# Mutations in an antibody Fv against a PaaI family thioesterase

The starting design was an antibody Fv modelled against an arginine-rich loop and the neighbouring strands of a PaaI family thioesterase from an unclassified Amycolatopsis. All structures and binding effects described here were computed, not measured.

Target sequence: MSTPPPGFVLLESSPFVALVGPIHVNDDGVLGVHVREEHRNTLGTVHGGFLMTLADISAGRTARHAIGEGAVVRTVSSTVDFLSPAAVGSWLEVETTVDRVGRRAVFTSCRVTSAGTTVARASFVLLRSQ

Starting design: VH: QVQLVESGGGVVRPGRSLRLSCAASGFTFSDYGMNWVRQAPGKGLEWVAYIDDSSDLIYYRDSVKGRFTISRDDSKNTLYLQMNSLRTEDTAVYYCARETPVSDDPAADVMALDVWGLGTTVTVSS VL: DIVMTQSPLSLSVTPGEPASISCRSSQSLLDPDGYNMLDWYLQKPGHSPQLLIYLASNRGSGVPDRFSGSGSGTEYTLKISRVEAEDVGVYYCMQTFGVPWTFGQGTKLEIK

Co-folded model of the target and the binder:
């Protein structure tokens, strides 16, 4: 359970990412996480808030990379669709693509998957400040 | 009367510097992002630089990065372009232009250049 | 950089006749919120540019209704329903989808 799939390494990160983690990242920028008991809802599946958190972390990281190293962004809008439940013990992957890099905003689309099944999809608008 | 008036153009040799000014009147200057756009003799328009209303976001076309600095002084309602290490290809009329958000949603990233200055001529020749 | 290509590069029009100018972009200018991030400007002889059309189809303040814009994605058109002598100048399209903002080469409109 503590060993990520090949190609994933621990994401060094903010205190909040460490709190909800450990979260991993591969060479393609895909995030990965093992679902723990602490991530479940009362129905025994992954909490929607945790899925939203993973998508936000992925969107922020992807947006900063699209702008350049040292960039600062903050999320100002998100829409999340929850499409399938995910189980405790499963491996989740989060992938974000950039739809547009504007003057002030970065527009992104995210997918959270488990074993190839889309668990959630999201869109984020992030404002740049540097 | 909304107006933008550029000044500071002139004739200089390559490698020298000029500072352009753009005096704004008739509107609240501090509420608007500002641009410099240039036009070489007999050629089309070319965007040069942008500064937002708070000076937090500043962009340059690649050919001027490291040589030109856009800035603003809101207490004087004035936009500036400091042009260092001038080259012959920088020869142009330089316009300042005001961005106007065309949506009242601050998260929507849309704008137009609705007010343009009169232009100031910069000639770089040996 | 997004390349903007205008055609024709010049045209000569009899007053009262229509004119049409095309602008093509090297990538889609349609943003996720559905805006087509393309503006049109007119530079009359001896003057600075002025805004005609923003977001592909919206007329700027004070622009006569004989000017109209259309298009989506990579293909955009400015139309003048009846050309007047005051319409002489160079027309530029400009994309505002992404930095650096880029203009087309310009289309010179003349009266015959």
């Amino acid at each position: 359970m503590s060993t990520p799939p090949p190609g994933f390494v621990l994401l060094e990160s903010s205190p909040f990412v460490a709190l909800v983690g450990p979260i991993h990242v591969n060479d393609d920028g895909v995030l990965g996480v093992h679902v723990r008991e602490e991530h479940r809802n009362t129905l025994g599946t992954v909490h929607g808030g945790f899925l939203m958190t993973l998508a936000d972390i992925s969107a922020g990281r992807t947006a900063r990379h699209a702008i350049g190293e040292g960039a600062v962004v903050r999320t100002v809008s998100s829409t999340v669709d929850f499409l399938s439940p995910a189980a405790v013990g499963s491996w989740l992957e989060v992938e974000t693509t950039v739809d547009r890099v504007g003057r002030r905003a970065v527009f992104t689309s995210c997918r959270v998957t488990s074993a190839g099944t889309t668990v959630a999809r999201a869109s984020f608008v992030l404002l740049r400040s540097q | 009367q909304v107006q933008l008036v550029e000044s500071g153009g002139g004739v200089v040799r390559p490698g020298r510097s000029l500072r352009l000014s753009c005096a704004a009147s008739g509107f609240t200057f501090s509420d608007y992002g500002m641009n410099w756009v240039r036009q070489a003799p007999g050629k089309g328009l070319e965007w040069v630089a942008y500064i937002d209303d708070s000076s937090d976001l500043i962009y340059y076309r690649d050919s001027v990065k490291g040589r030109f600095t856009i800035s603003r002084d809101d207490s004087k309602n004035t936009l500036y372009l400091q042009m260092n290490s001038l080259r012959t290809e920088d020869t142009a009329v330089y316009y300042c232009a005001r961005e106007t958000p065309v949506s009242d949603d601050p998260a929507a990233d849309v704008m137009a250049l609705d007010v343009w200055g009169l232009g100031t001529t910069v000639t770089v020749s040996s | 950089d997004i390349v903007m290509t205008q055609s024709p590069l010049s045209l000569s029009v009899t007053p009262g006749e229509p004119a049409s100018i095309s602008c093509r972009s090297s990538q889609s200018l349609l943003d996720p919120d559905g805006y087509n991030m393309l503006d049109w400007y007119l530079q009359k002889p001896g003057h600075s540019p002025q805004l005609l059309i923003y977001l592909a189809s919206n007329r700027g303040s004070g622009v006569p209704d004989r000017f109209s814009g259309s298009g989506s994605g990579t293909e955009y058109t400015l139309k003048i329903s009846r050309v007047e002598a005051e319409d002489v100048g160079v027309y530029y399209c400009m994309q505002t989808f992404g930095v650096p903002w880029t203009f087309g080469q310009g289309t010179k409109l003349e009266i015959k």

Residues are numbered sequentially along each chain, not by an antibody scheme. The light chain gathered around target Arg100, while heavy-chain Tyr50, Tyr59, Glu99 and Met111 joined light-chain Trp101 around target Arg103. Heavy-chain Asp109 formed salt bridges with both arginines and hydrogen-bonded to the target backbone from Arg103 to Ala105. CDR-H2 also lay against the target's C-terminal residues.

1. Heavy-chain Glu99Trp, in CDR-H3, was predicted to impair binding relative to the starting design. The glutamate had formed a salt bridge with target Arg103, which a bulky, neutral indole cannot do. The variant could not be placed reliably, so the lost charge pairing is only a likely cause.

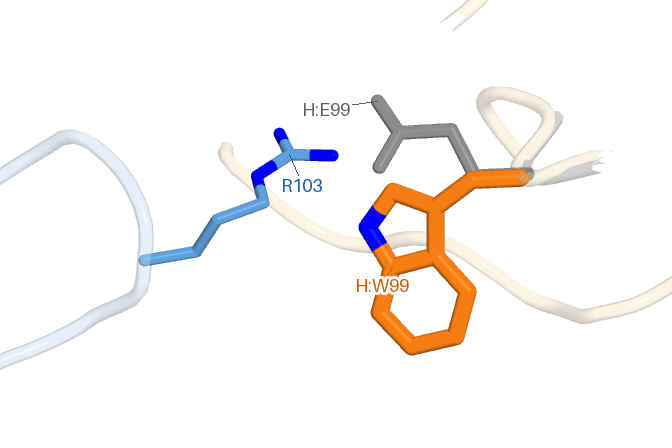
Heavy-chain Glu99Trp is overlaid on the earlier pose, with the old side chain gray, the new one orange and target Arg103 blue. Each close-up shows one of several predicted models, with close polar atoms joined by dashes; the discussion ignores those that don't recur across predictions.

2. Heavy-chain Leu57Thr, in CDR-H2, was expected to reduce affinity. Leucine had rested against target Arg104, Arg128, Ser129 and Gln130. No dependable pose emerged, but the shorter, more polar threonine probably covered this surface less well.

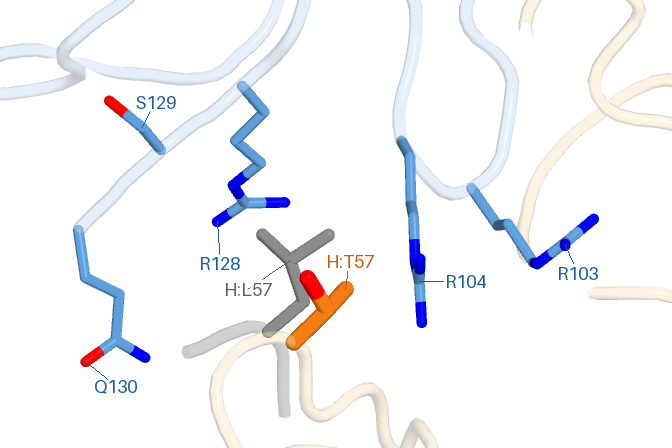
Heavy-chain Leu57Thr is shown with target Arg103, Arg104, Arg128, Ser129 and Gln130.

3. With heavy-chain Leu57Asp, predicted affinity decreased. A carboxylate might have paired with target Arg104 or Arg128, but any such attraction apparently did not repay the loss of leucine's nonpolar surface. The new contacts were uncertain.

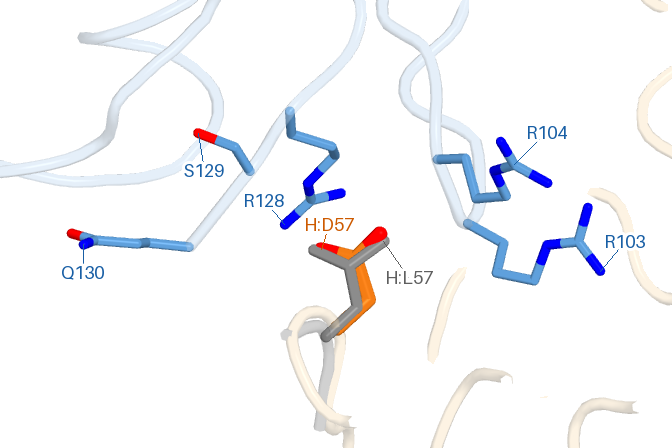
Heavy-chain Leu57Asp is overlaid on the earlier pose near target Arg104 and Arg128.

4. The design carrying light-chain Asp31Asn, in CDR-L1, was expected to be a weaker binder. Aspartate had made a salt bridge with target Arg100. Asparagine keeps nearly the same shape without the charge, suggesting that the charge mattered, although the variant's pose was unresolved.

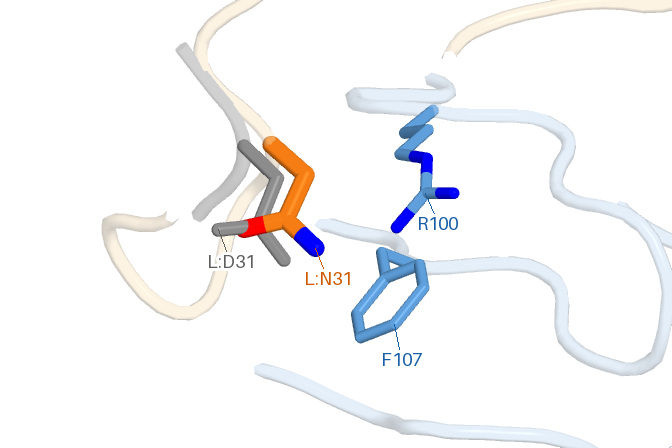
Light-chain Asp31Asn is overlaid on the earlier pose beside target Arg100 and Phe107.

5. Light-chain Phe97Pro, in CDR-L3, was inferior by the score. Phenylalanine had lain against target Arg100 and hydrogen-bonded to it through its own backbone. Proline removes the aromatic ring and restricts the backbone, so it could have disturbed both interactions; there was no reliable model to check.

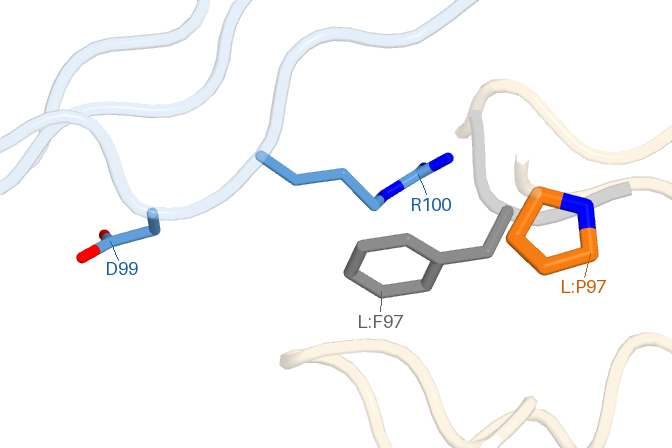
Light-chain Phe97Pro is shown with target Asp99 and Arg100.

6. Light-chain Phe97Leu was predicted to impair binding. Leucine retains hydrophobicity and an ordinary backbone, so this result and the proline result together suggested that target Arg100 favored an aromatic neighbour. The pose was again uncertain, and the starting design remained the best design so far.

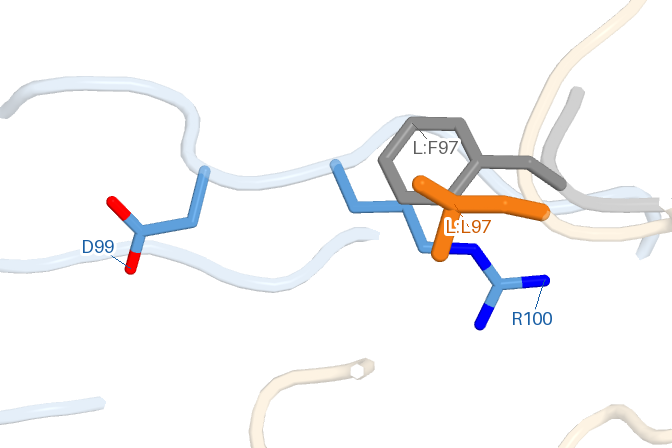
Light-chain Phe97Leu appears beside target Asp99 and Arg100.

7. With light-chain Met37Leu, in CDR-L1, predicted affinity increased greatly. Both side chains packed against target Arg100, and elsewhere heavy-chain Asp109 merely stopped packing against target Arg103, so the contacts did not explain the gain. The less flexible leucine may have offered the arginine a steadier surface. The mutation was carried forward.

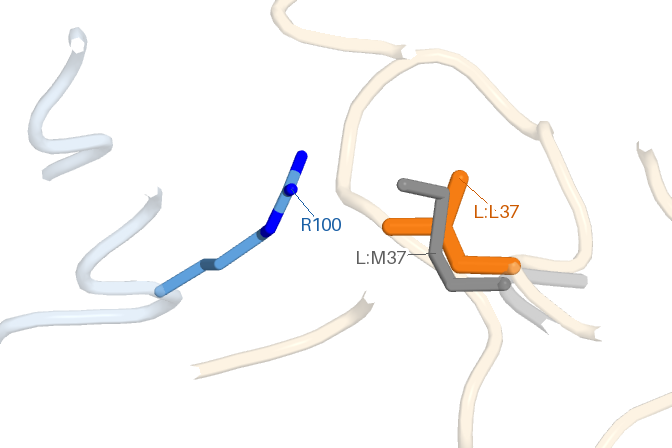
Light-chain Met37Leu is shown against target Arg100.

8. The design with heavy-chain Met111His/light-chain Gly98Thr was expected to be a much weaker binder than design 7. The CDR-H3 methionine had rested on target Arg103, while the CDR-L3 glycine had only grazed target Val101. Histidine could have spoiled the packing, or threonine could have strained its loop, but the pair gave no trustworthy pose and did not separate these effects.

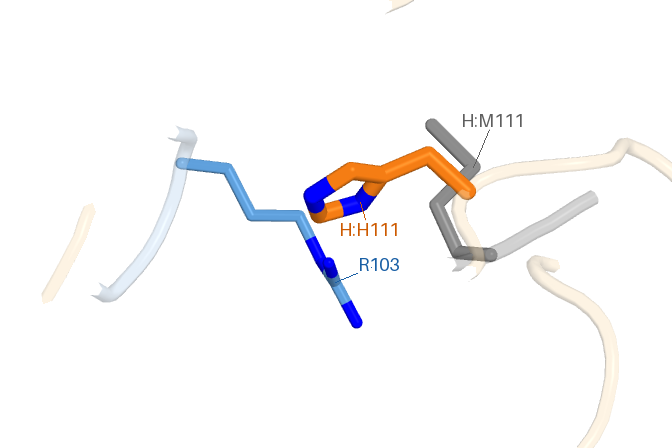
Heavy-chain Met111His is overlaid on the earlier pose next to target Arg103.

9. Heavy-chain Met111His alone was expected to reduce affinity sharply. It was therefore sufficient for a large loss, leaving the effect of light-chain Gly98Thr unknown. Although the complex could not be modelled with confidence, a rigid, polar ring plausibly fitted beside target Arg103 less well than pliable methionine.

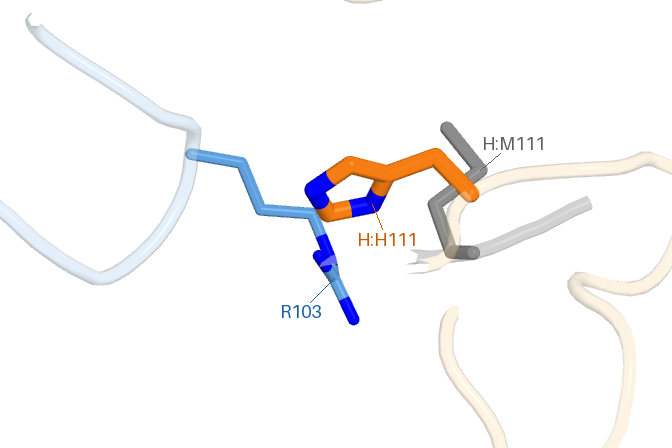
The single mutation heavy-chain Met111His is overlaid on the earlier pose with target Arg103.

10. Light-chain Val99Asp, in CDR-L3, was predicted to improve binding. Valine had made no consistent target contact, whereas aspartate packed against target Arg103 and formed a salt bridge with it. Heavy-chain Asn35 gained a hydrogen bond to that arginine, and the heavy-chain Ala108 backbone gained one to target Arg100, while heavy-chain Asp109 lost its salt bridges to both. The new pairing apparently outweighed these losses, and this became the best design so far.

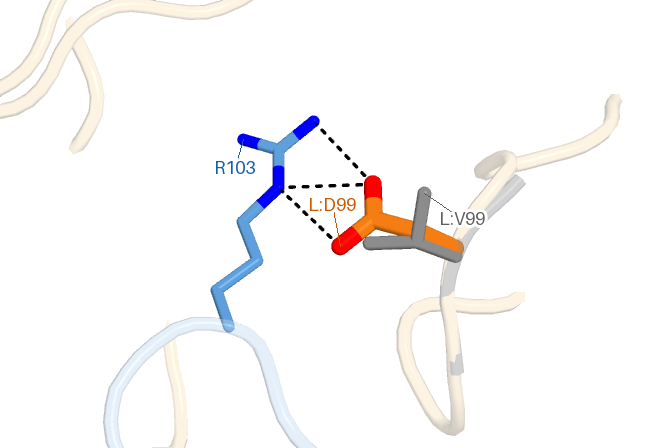
Light-chain Val99Asp is shown with target Arg103.

11. Heavy-chain Asp109Tyr/light-chain Thr96Tyr was far inferior to design 10 by the score. The CDR-H3 aspartate had nestled against the target loop and hydrogen-bonded to its backbone, and the CDR-L3 threonine had used its own backbone to bond to target Arg100. Large rings may have crowded either site, but no reliable pose emerged and neither mutation was tested alone.

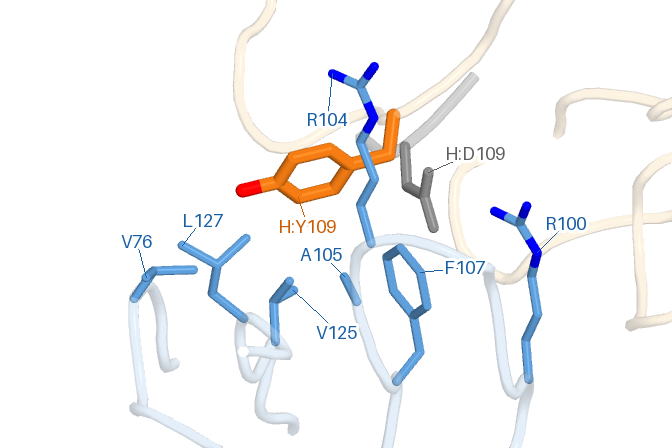
Heavy-chain Asp109Tyr is shown among target residues including Arg100, Arg104, Ala105 and Phe107.

12. With light-chain Asp99Ile, predicted affinity decreased. Isoleucine still touched target Arg103, but the salt bridge disappeared, as did the hydrogen bond from heavy-chain Asn35. Heavy-chain Asp109 regained its bridge to that arginine, evidently without compensating. Aspartate had now outranked both valine and isoleucine, pointing to charge as the useful property.

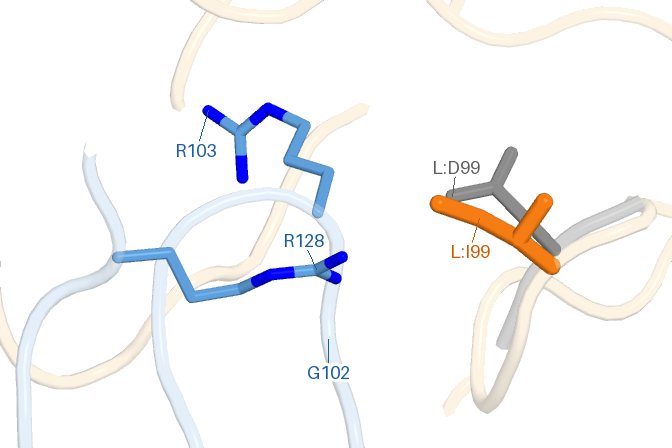
Light-chain Asp99Ile appears with target Gly102, Arg103 and Arg128.

13. Heavy-chain Leu57Ser was expected to reduce affinity. Serine only brushed target Arg103, giving up leucine's packing against target Arg104 and the C-terminus. Heavy-chain Tyr50 and Glu99 also lost polar contacts with target Arg104, suggesting that leucine had helped position that arginine.

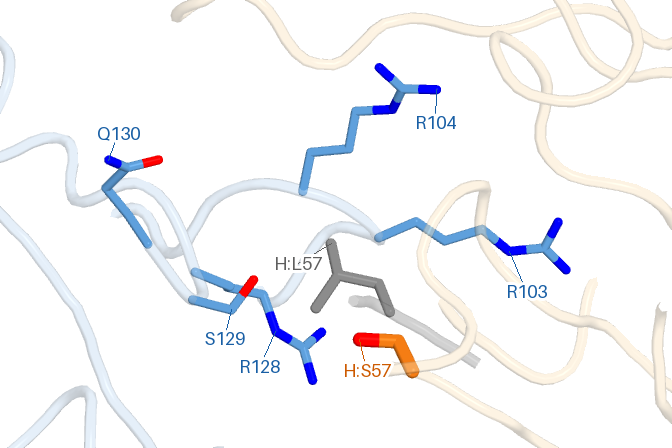
Heavy-chain Leu57Ser is shown with target Arg103, Arg104 and Arg128 through Gln130.

14. Heavy-chain Asp56Gly/light-chain Leu37Ile was predicted to impair binding severely. Glycine gave up only a marginal CDR-H2 contact with target Gln130, and isoleucine still lay against target Arg100. Farther away, heavy-chain Asp53 gained a salt bridge to target Arg104, but target Arg103 lost its bonds to heavy-chain Asn35 and light-chain Asp99. Either glycine's flexibility or isoleucine's different branching could have shifted the interface.

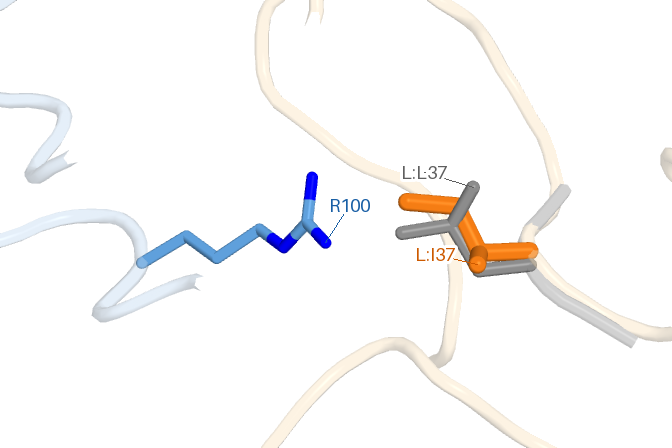
Light-chain Leu37Ile is shown beside target Arg100.

15. The design with heavy-chain Glu99Asp/Val110Leu, both in CDR-H3, was expected to be a much weaker binder. Glutamate had bridged target Arg103 and Arg104 in design 10, but the shorter aspartate reached only Arg103. That arginine also lost its bonds to heavy-chain Asn35 and light-chain Asp99. Heavy-chain position 110 made only glancing contact before and after, so lost reach was a plausible cause, though it was not isolated.

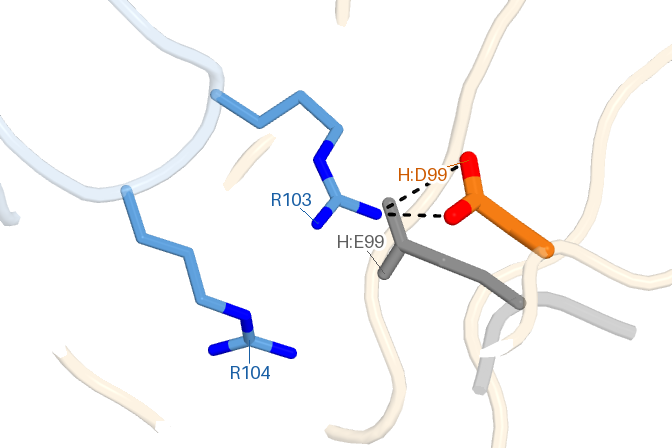
Heavy-chain Glu99Asp is shown with target Arg103 and Arg104.

16. Heavy-chain Leu57Asp, now made in design 10, was inferior by the score. Aspartate formed a salt bridge with target Arg128, but leucine's broad packing was gone, and heavy-chain Tyr59 lost its hold on target Arg103. The added charge pair seemed a poor exchange for a well-fitted nonpolar side chain.

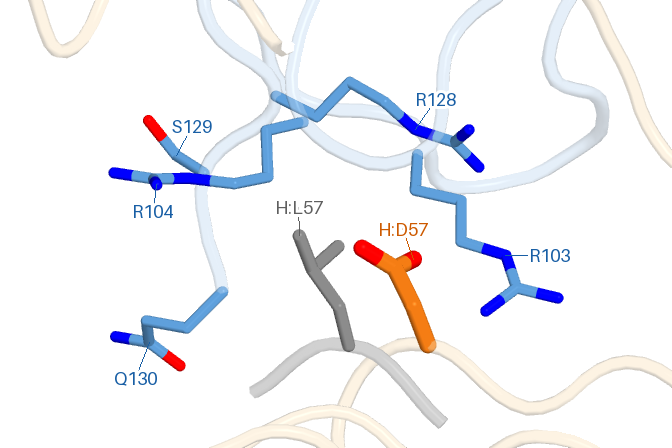
Heavy-chain Leu57Asp appears with target Arg103, Arg104 and Arg128 through Gln130.

17. Heavy-chain Asp53Glu/light-chain Asp33Lys was expected to enhance affinity. In CDR-H2, aspartate had made no lasting target contact, whereas the longer glutamate formed a salt bridge with target Arg104. In CDR-L1, lysine packed against target Phe107, which aspartate had scarcely reached. Extra length may have helped at either site, so neither mutation could take sole credit. Both were kept.

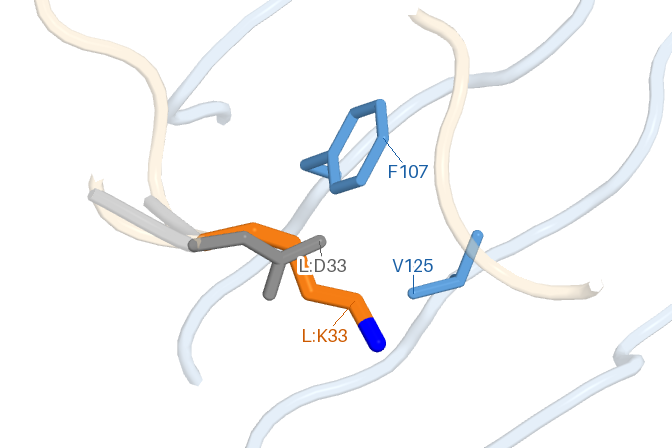
Light-chain Asp33Lys is shown with target Phe107 and Val125.

Design 17 was the best overall and was expected to be a much stronger binder than the starting design. It carried heavy-chain Asp53Glu and light-chain Asp33Lys/Met37Leu/Val99Asp.

Final design: VH: QVQLVESGGGVVRPGRSLRLSCAASGFTFSDYGMNWVRQAPGKGLEWVAYIDESSDLIYYRDSVKGRFTISRDDSKNTLYLQMNSLRTEDTAVYYCARETPVSDDPAADVMALDVWGLGTTVTVSS VL: DIVMTQSPLSLSVTPGEPASISCRSSQSLLDPKGYNLLDWYLQKPGHSPQLLIYLASNRGSGVPDRFSGSGSGTEYTLKISRVEAEDVGVYYCMQTFGDPWTFGQGTKLEIK

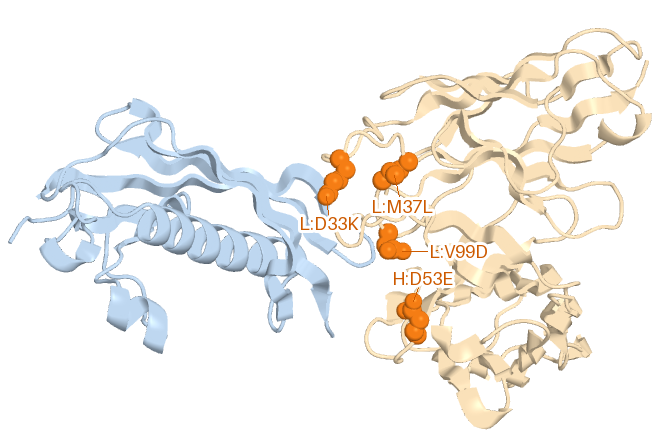
The final complex is shown with the target pale blue, the binder pale orange and the side chains that differ from the start as orange spheres.

The predictions favored a binder that met target Arg100, Arg103 and Arg104 with both well-placed acids and nonpolar surfaces. At target Arg100, this meant an acid at light-chain 31, an aromatic ring at light-chain 97 and leucine rather than methionine at light-chain 37. At target Arg103 and Arg104, it meant aspartate at light-chain 99, glutamate at heavy-chain 99, and nonpolar leucine and methionine at heavy-chain 57 and 111. Heavy-chain Asp109 held the target loop's backbone, while heavy-chain Glu53 and light-chain Lys33 were favored as a pair. The changes to avoid were removing the acids that paired with the arginines and putting polar side chains at heavy-chain 57 or 111, even where a new salt bridge was within reach.